Student: My target is a GAE domain-containing protein from Actinomycetota, and my binder is a 94-residue minibinder.
Target sequence: MLAITEDAAAAIESIVSSSGLPAGAGLRITQELNMEAEGKARTDLRLSLVESAEAGDQVLEGTQIFLEPEAAEFLDNKLLDADVEGEEVRFSLDVQAESL
Starting binder: SIEELREEIRRKKRELEEERERLANDVGAEYVRMEVDPPPGGPYAAYADNSRLFLSEMEKFYEEFSPEDKRRYERIKEKYEEIVRMRRRLKALQ

Backbone model:
């Protein structure tokens, strides 16, 4: 399951709360594989601010993050982090560290 | 200036993203692109930077890289470290 840092959760909450969207709003992560016949593996992820989760989304408990099913599978071993740089937020992915 | 430093960081990040994708393609590794849609009318600008994930993926294949690809990877690492130092400078100025 996708893990998130405290910084990422806080950044998402700030973005959602300042958006003027309804109480069910959150950040949705979707996945598309755009390179059909090239033999190259590229995973395209998109983070979008949405008014609510879609049917079939995984909703991470205690967060405002909604994962499209294919994105949830890809992100299963990932960590989502964020850093606030003035008025900008930088999201990043890393691999989850289990023990070290 | 602060604005000049921000623009330089943004430029280097764009160049680095292109270099990372080209190397991943050349060595047959999976590349992850992540984009953030701008929030409508919100006060925050948001973007993505998957440098850490890229480094983790490249390390899985590093021993099998040609000498040329090892040099390309090490250059990408140097550029990423430079960006990190520039971000620290930017934070200190604010």
């Amino acid at each position: 399951m996708l893990a998130i840092t405290e910084d990422a959760a806080a950044a998402i909450e700030s973005i959602v709360s300042s958006s003027g969207l309804p109480a069910g709003a959150g950040l949705r992560i979707t996945q598309e594989l755009n390179m059909e016949a090239e033999g190259k593996a590229r995973t395209d992820l998109r983070l979008s601010l949405v008014e609510s989760a879609e049917a079939g989304d995984q909703v991470l408990e205690g967060t405002q993050i909604f994962l499209e099913p294919e994105a949830a599978e890809f992100l299963d071993n990932k960590l989502l982090d964020a850093d606030v740089e003035g008025e900008e937020v930088r999201f990043s992915l890393d691999v989850q560290a289990e023990s070290l | 200036s602060i604005e000049e430093l921000r623009e330089e960081i943004r430029r280097k990040k764009r160049e680095l993203e292109e270099e990372r994708e080209r190397l991943a393609n050349d060595v047959g590794a999976e590349y992850v692109r992540m984009e953030v849609d701008p929030p409508p009318g919100g006060p925050y600008a948001a973007y993505a930077d998957n440098s850490r994930l890229f480094l983790s993926e490249m390390e899985k294949f590093y021993e099998e890289f040609s000498p040329e690809d090892k040099r390309r990877y090490e250059r990408i690492k140097e550029k990423y470290e430079e960006i990190v130092r520039m971000r620290r400078r930017l934070k200190a100025l604010q």
How does the starting design sit on the target?

Tutor: Mostly strand against strand. Binder residues 31 to 37 pair with the target strand around T43 to L47, while 45 to 49 pair with the one around E87 to F91. Binder M34 packs on nonpolar target residues, including L45, L47 and F91. At the start of the second helix, binder R52 forms a salt bridge with target D81, and L53 packs on K78, L93 and D94. Nothing here is measured: the structures are modelled, and each effect on binding is judged by computation, from how a structure prediction model rates the interface.

Student: Take A48V+D49A+L53M+S56L. Binder D49 packs on target R90 and pairs with F91, L53 packs as you described, and A48 and S56 make only slight contact.

Tutor: This mutant is far less likely to bind, by the model, so the parent sequence stays. No reliable placement comes out, so there are no new contacts to read. Losing D49's negative charge beside R90 may contribute, but four mutations came together.

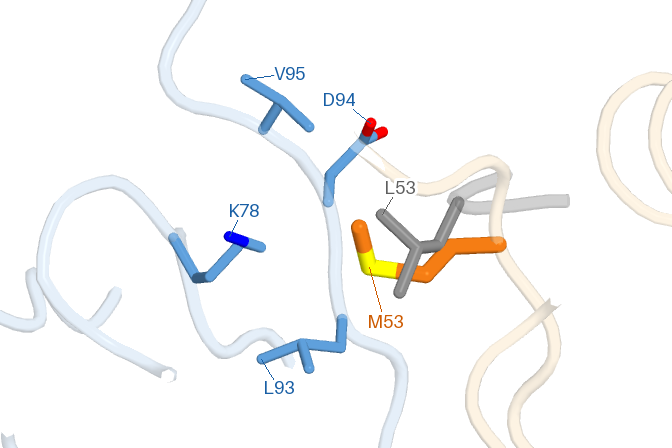
Close-up of L53M near target K78, L93, D94 and V95, with the old side chain in gray, the new one in orange and the target in blue. Here and below, any dashes link polar atoms that lie close in one sampled model; a bond that most other predictions lack is treated as absent in the text.

Student: What about M34E+A45R+Y47P+N50Q? M34 sits on that nonpolar patch, A45 pairs with target E87 and V89, Y47 pairs with V89 and F91 and touches E85, and N50 bonds to the backbone of L93.

Tutor: Predicted binding is much weaker, and the parent sequence is kept. The model again has no trustworthy pose. M34E would put a charge among nonpolar residues, a plausible problem, though the mutant can't separate it from the other three.

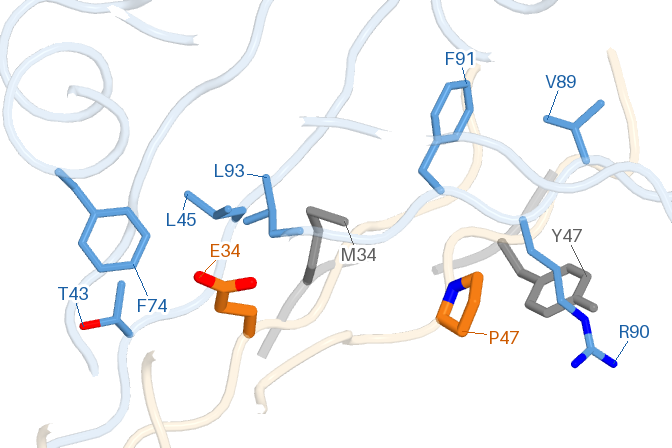
Close-up of M34E and Y47P, with target T43, L45, F74, V89, R90, F91 and L93.

Student: Next, A45E+A46V. A45 contributes only backbone bonds, to target E87 and V89, and A46 packs on F91.

Tutor: The pair is predicted to be advantageous and becomes the new parent sequence. E45 keeps both backbone bonds. V46 still packs on F91 and now reaches I15 and V89 too, so the larger nonpolar side chain probably helps, although the two mutations weren't tested apart.

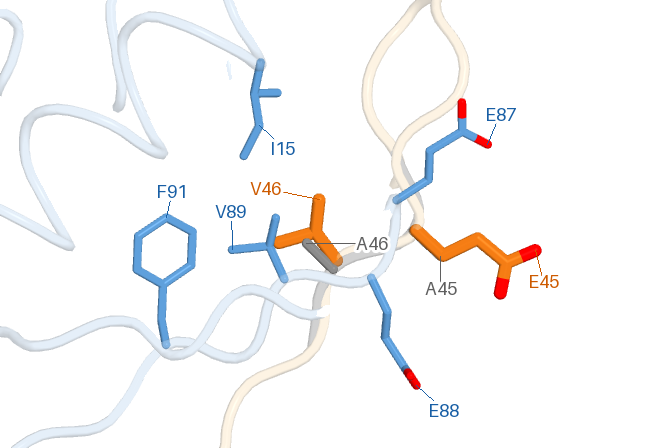
Close-up of A45E and A46V, with target I15, E87, E88, V89 and F91.

Student: Now P40I+D49I. P40 packs on target S19, L21 and L49, and D49 is still beside R90.

Tutor: Predicted affinity is far lower, so the parent sequence doesn't change. There is no dependable pose to inspect. Isoleucine at 49 removes the negative charge near R90, which may matter, but P40I could equally be responsible.

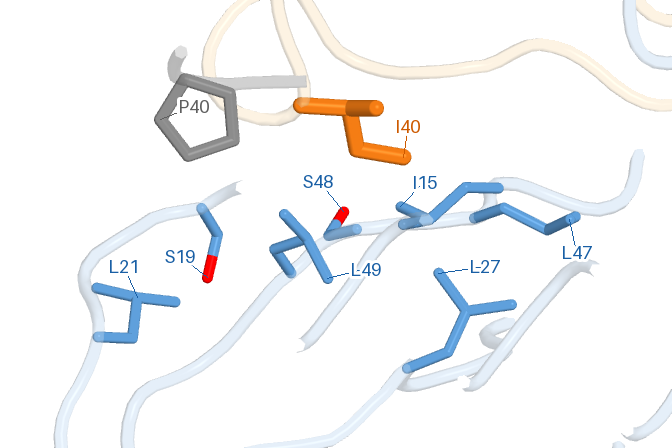
Close-up of P40I, with target I15, S19, L21, L27, L47, S48 and L49.

Student: Then E35Q+G42L+D49N+R52L. E35 pairs through its backbone with target L45 and L47, G42 grazes S18 and S19, D49 is by R90, and R52 now forms salt bridges with both D81 and D94.

Tutor: The set is predicted to be severely damaging, and the parent sequence stands. The interface can't be placed with confidence. One likely factor is lost charge, since leucine cannot replace R52's salt bridges, but the blame can't be divided.

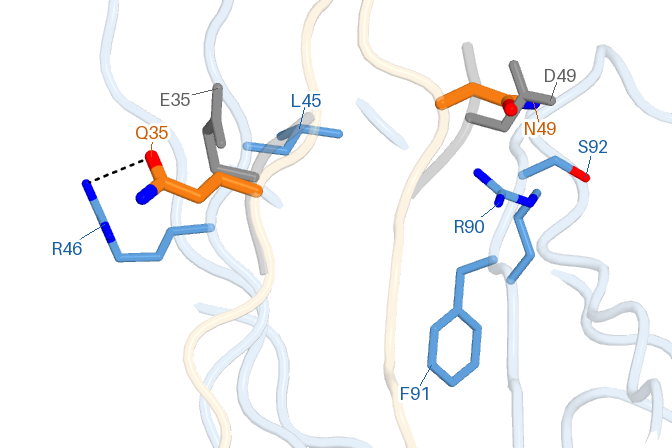
Close-up of E35Q and D49N, with target L45, R46, R90, F91 and S92.

Student: How about M34S+L53I? M34 packs on target L45, L47 and L93, and L53 on K78 and L93.

Tutor: Predicted binding is essentially unchanged, so the parent sequence carries on. S34 only grazes L45 and L47, while I53 keeps its packing and backbone bonds and adds D94. Isoleucine is close to leucine in size and greasiness, which probably explains why that site holds.

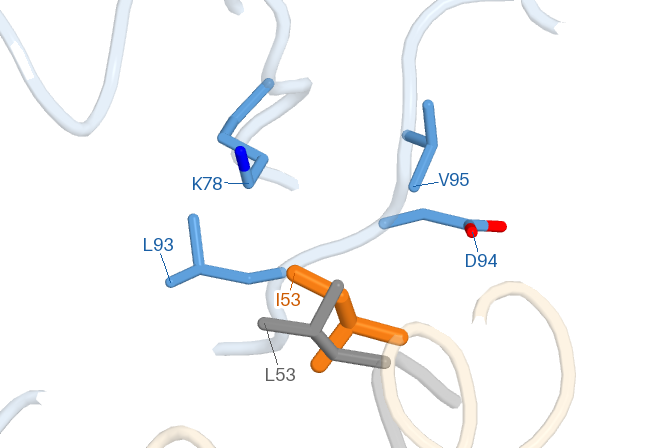
Close-up of L53I, with target K78, L93, D94 and V95.

Student: Try D37R+E45R+Y47F+D49P. D37 has a salt bridge with target R46 and bonds to S48, E45 and Y47 pair with the target's E87 to F91 strand, and D49 is by R90.

Tutor: By the model, this mutant is far less likely to bind, and the parent sequence remains. No pose is reliable enough to give new contacts. D37R would set one positive charge against another at R46, a probable contributor among four.

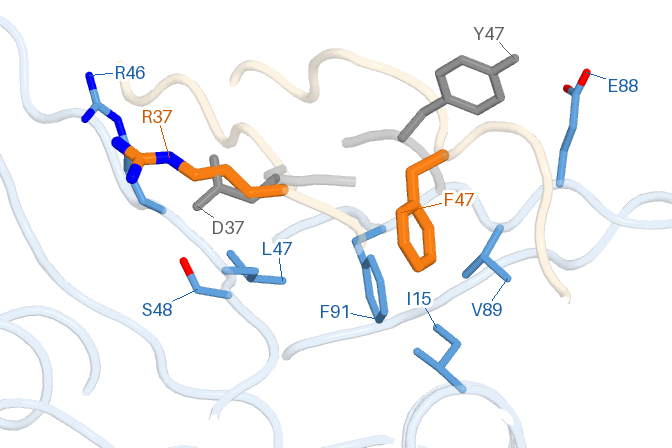
Close-up of D37R and Y47F, with target I15, R46, L47, S48, E88, V89 and F91.

Student: And E45D+A48K+R52Y+S56P? E45 pairs with target E87 and V89, A48 grazes F91, R52 bridges D81 and D94, and S56 hydrogen-bonds to D94.

Tutor: Predicted binding drops sharply, so the parent sequence is retained. The model can't settle on a pose. Tyrosine lacks the positive charge that R52 offers the two target acids, which may be part of it; the other mutations remain possible causes.

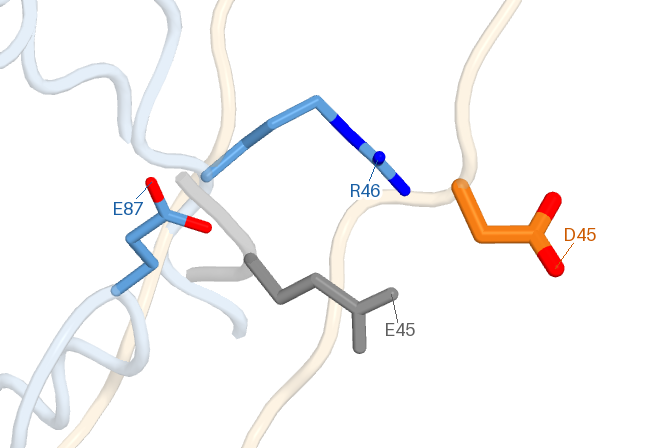
Close-up of E45D, the mutant laid onto the earlier design's pose, with target R46 and E87.

Student: What does E35Y+N50A do? E35 touches the target only through backbone bonds to L45 and L47, and N50 has no steady contact.

Tutor: Predicted binding is improved, and this is the new parent sequence. Y35 keeps the backbone pairing, packs on target D44 and R46, and hydrogen-bonds to R42. A50 merely grazes L93. The broad, polar ring at 35 is the likelier source of the gain, though that is inferred from contacts, not isolated.

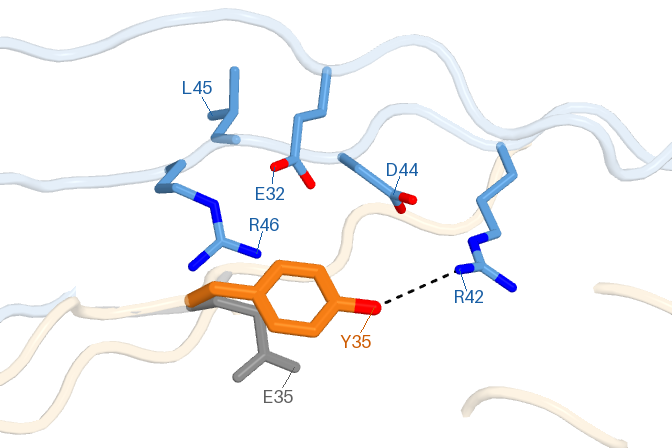
Close-up of E35Y, with target E32, R42, D44, L45 and R46.

Student: Consider E30I+M34S. E30 packs on target A41 and hydrogen-bonds to T43, and M34 packs on L45, L47 and L93.

Tutor: The pair is tolerated, with predicted affinity about the same, and the parent sequence stays as it is. I30 loses the bond to T43 but packs on A41 and R42, and S34 just grazes L45. Nonpolar packing at 30 may make up for the lost hydrogen bond.

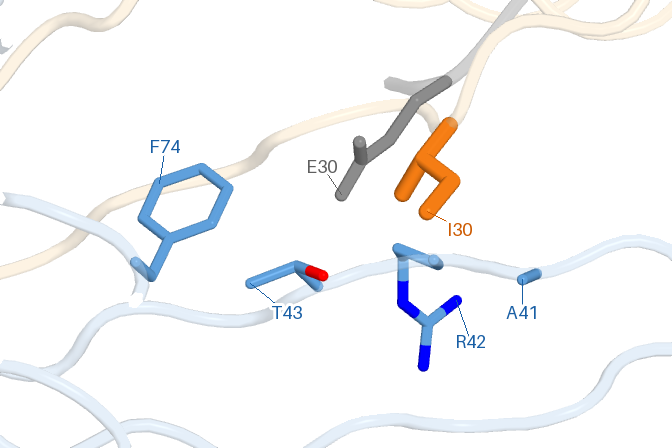
Close-up of E30I, with target A41, R42, T43 and F74.

Student: Y31T+R52Y is next. Y31 makes backbone bonds with target A41 and T43, and R52 bridges D81 and D94.

Tutor: Predicted to be badly damaging, so the parent sequence is unchanged. This time there are contacts to compare: T31 keeps only the T43 pairing, and Y52 does little more than brush L93. Losing R52's positive charge opposite two acids is a reasonable suspect, but Y31T isn't cleared.

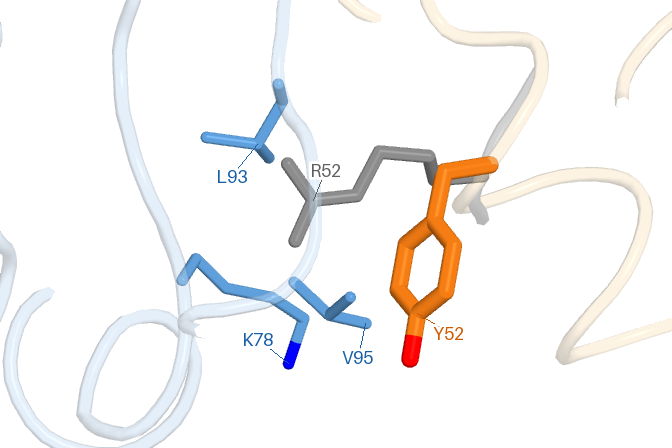
Close-up of R52Y, the old binder laid onto the new pose, with target K78, L93 and V95.

Student: Let's look at V32Y+Y35F+Y47M+R52D. V32 packs on target F74, Y35 covers D44 and R46 and bonds to R42, Y47 packs on E88 and R90, and R52 bridges D81 and D94.

Tutor: Predicted binding is weaker, and the parent sequence holds. Y32 adds packing on T43, M47 keeps its contacts, and F35 keeps D44 but loses R42 and R46. D52 now faces target D94 with like charge, probably a cost, though not one this mutant isolates.

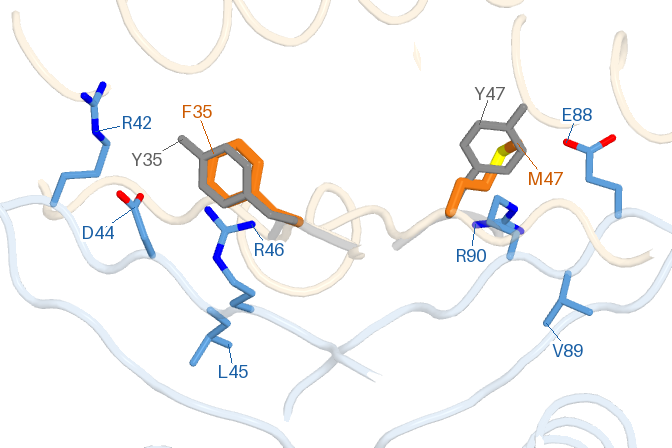
Close-up of Y35F and Y47M, with target R42, D44, L45, R46, E88, V89 and R90.

Student: What of R33F+Y35W+E45A+A48M? R33 sits close to target R42 with like charge, Y35 is as before, E45 is near E88, and A48 grazes L47 and F91.

Tutor: This one is much less likely to bind, by the model, leaving the parent sequence in place. Yet F33 packs on R42 and D44, W35 still packs on R46, M48 packs on L47 and F91, and the backbone pairing at 33, 35 and 45 survives. Some packing is lost elsewhere, but the contacts don't explain so large a drop.

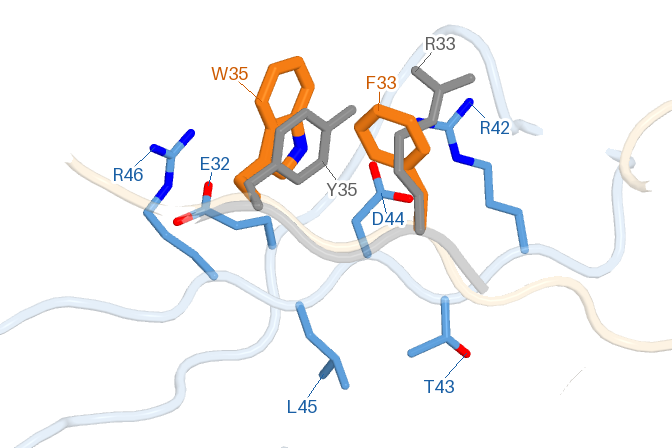
Close-up of Y35W and R33F, with target E32, R42, T43, D44, L45 and R46.

Student: Now A50Q+K91E. A50 grazes target L93, while K91, on the third helix, has a salt bridge with D83 and a backbone bond to E85.

Tutor: Predicted affinity is lower, and the parent sequence is kept. Neither Q50 nor E91 makes steady contact with the target. Swapping a positive charge for a negative one near target acids likely hurts, but A50Q may share the blame.

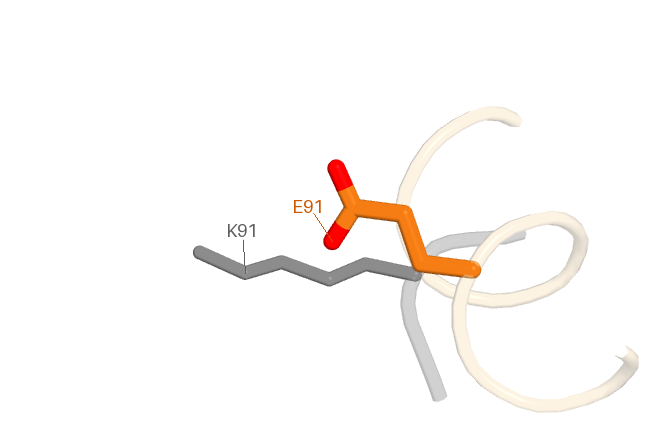
Close-up of K91E, the old binder laid onto the new pose, with no target residue close enough to be drawn.

Student: A29M+E30L+R33G+P38F, then. A29 grazes target A41, E30 packs there and bonds to T43, R33 is near R42, and P38 has no steady contact.

Tutor: The model finds this mutant more likely to bind, and it becomes the parent sequence. F38 packs on I15, L27, L47, S48 and L49, L30 packs on A41, R42 and T43, and G33 keeps its backbone bonds without the like charge. M29 has no steady contact. Filling a largely nonpolar patch with F38 is the most visible gain, but the four were not separated.

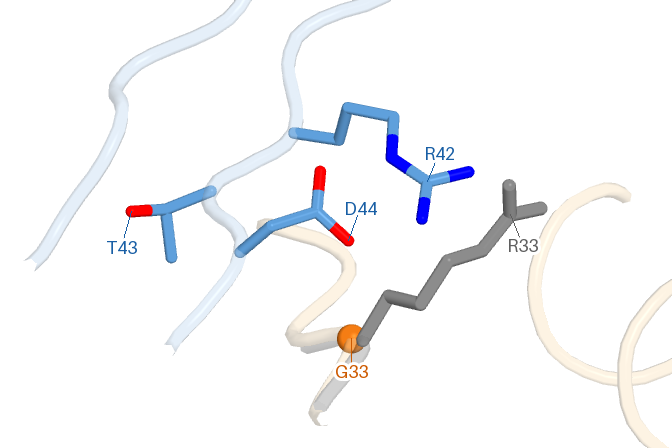
Close-up of R33G, with target R42, T43 and D44.

Student: Next comes Y44F+E45Y+V46L+R87K. Y44 packs on target S14, I15, E87 and V89, E45 pairs with E87 and V89, V46 packs on I15, V89 and F91, and R87 packs on R90 despite the like charge.

Tutor: Predicted binding is reduced, so the parent sequence stays. F44 keeps all its contacts, and Y45 keeps its pairing and packs on E87 and E88. L46 loses F91, and K87 no longer packs on R90. Those losses may account for the decline, but it can't be assigned to either.

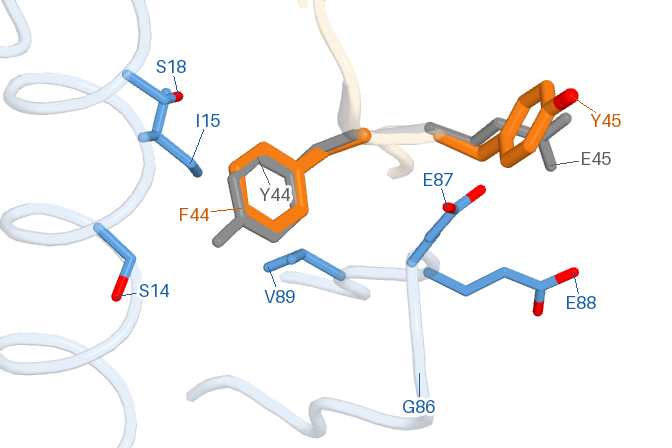
Close-up of Y44F and E45Y, with target S14, I15, S18, G86, E87, E88 and V89.

Student: And F38M+D49L+S56Y+R87Q? F38 fills that nonpolar patch, D49 pairs with target F91 and L93, S56 bonds to D94 and packs on V95, and R87 packs on R90.

Tutor: Predicted binding is far weaker, and the parent sequence is untouched. The model offers no pose to trust, so nothing shows which of the four mutations matters most.

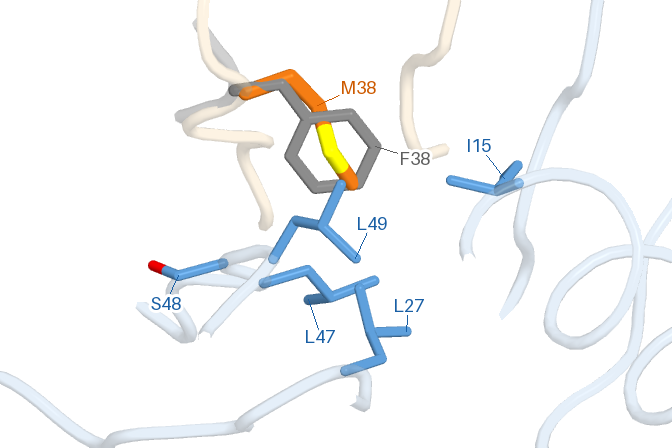
Close-up of F38M, with target I15, L27, L47, S48 and L49.

Student: What about V32L+Y35D? V32 packs on target T43 and F74, and Y35 packs on D44 and R46 and hydrogen-bonds to E32.

Tutor: The pair is predicted to be strongly damaging, so the parent sequence remains. L32 keeps its contacts and adds L45. D35 keeps the backbone pairing and gains a salt bridge with R46, but loses the packing on D44 and R46. The missing aromatic ring is the likelier cause, without proof from a separate test.

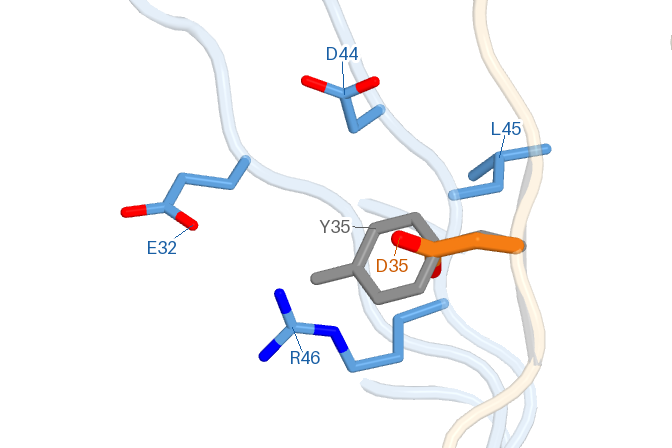
Close-up of Y35D, with target E32, D44, L45 and R46.

Student: So which design comes out on top?

Tutor: The one carrying A29M, E30L, R33G, E35Y, P38F, A45E, A46V and N50A. Its predicted binding is far stronger than the starting design's, and its modelled interface is confident. Whether it binds in reality is unknown.
Best design: SIEELREEIRRKKRELEEERERLANDVGMLYVGMYVDFPPGGPYEVYADASRLFLSEMEKFYEEFSPEDKRRYERIKEKYEEIVRMRRRLKALQ

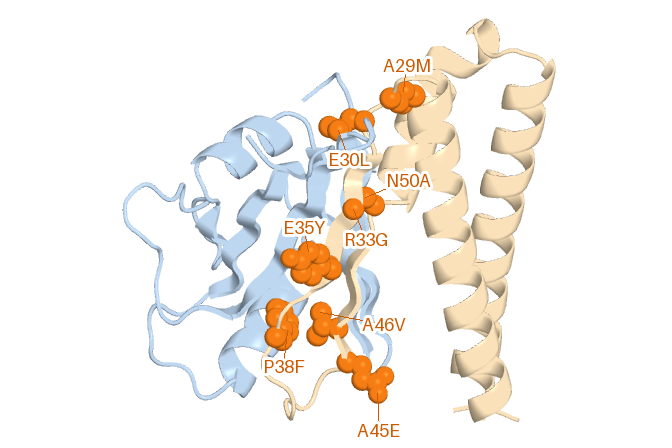
The whole final complex, target in pale blue and binder in pale orange, with the side chains that differ from the start as orange spheres.

Student: What does this target want from a binder?

Tutor: The predictions favor two binder strands paired with the target's, with side chains chosen to suit each neighbor. At 35, they favor tyrosine, which covers target D44 and R46; the sets with Q, F, W or D there all did worse. At 38, phenylalanine suits the patch around I15, L27, L47 and L49, and at 46 valine suits I15, V89 and F91. Position 30 accepts nonpolar side chains, and glycine at 33 avoids a like charge near R42.

Keep R52, which faces target D81 and D94: every set that replaced it, with L, Y or D, was predicted to be worse. Keep D49 near R90 too, since all five sets that changed it fell far behind, though always with other mutations. D37 opposite R46 and K91 near the target's acids look worth keeping on thinner evidence. L53 should stay nonpolar, and isoleucine is tolerated there. M34 has some freedom, as serine passed twice, but the set that put glutamate there failed.

Avoid, then, setting like charges against each other, burying charge in nonpolar patches, and trading away the aromatic ring at 35. Most mutations were tested in groups, so treat these as leads to test one at a time.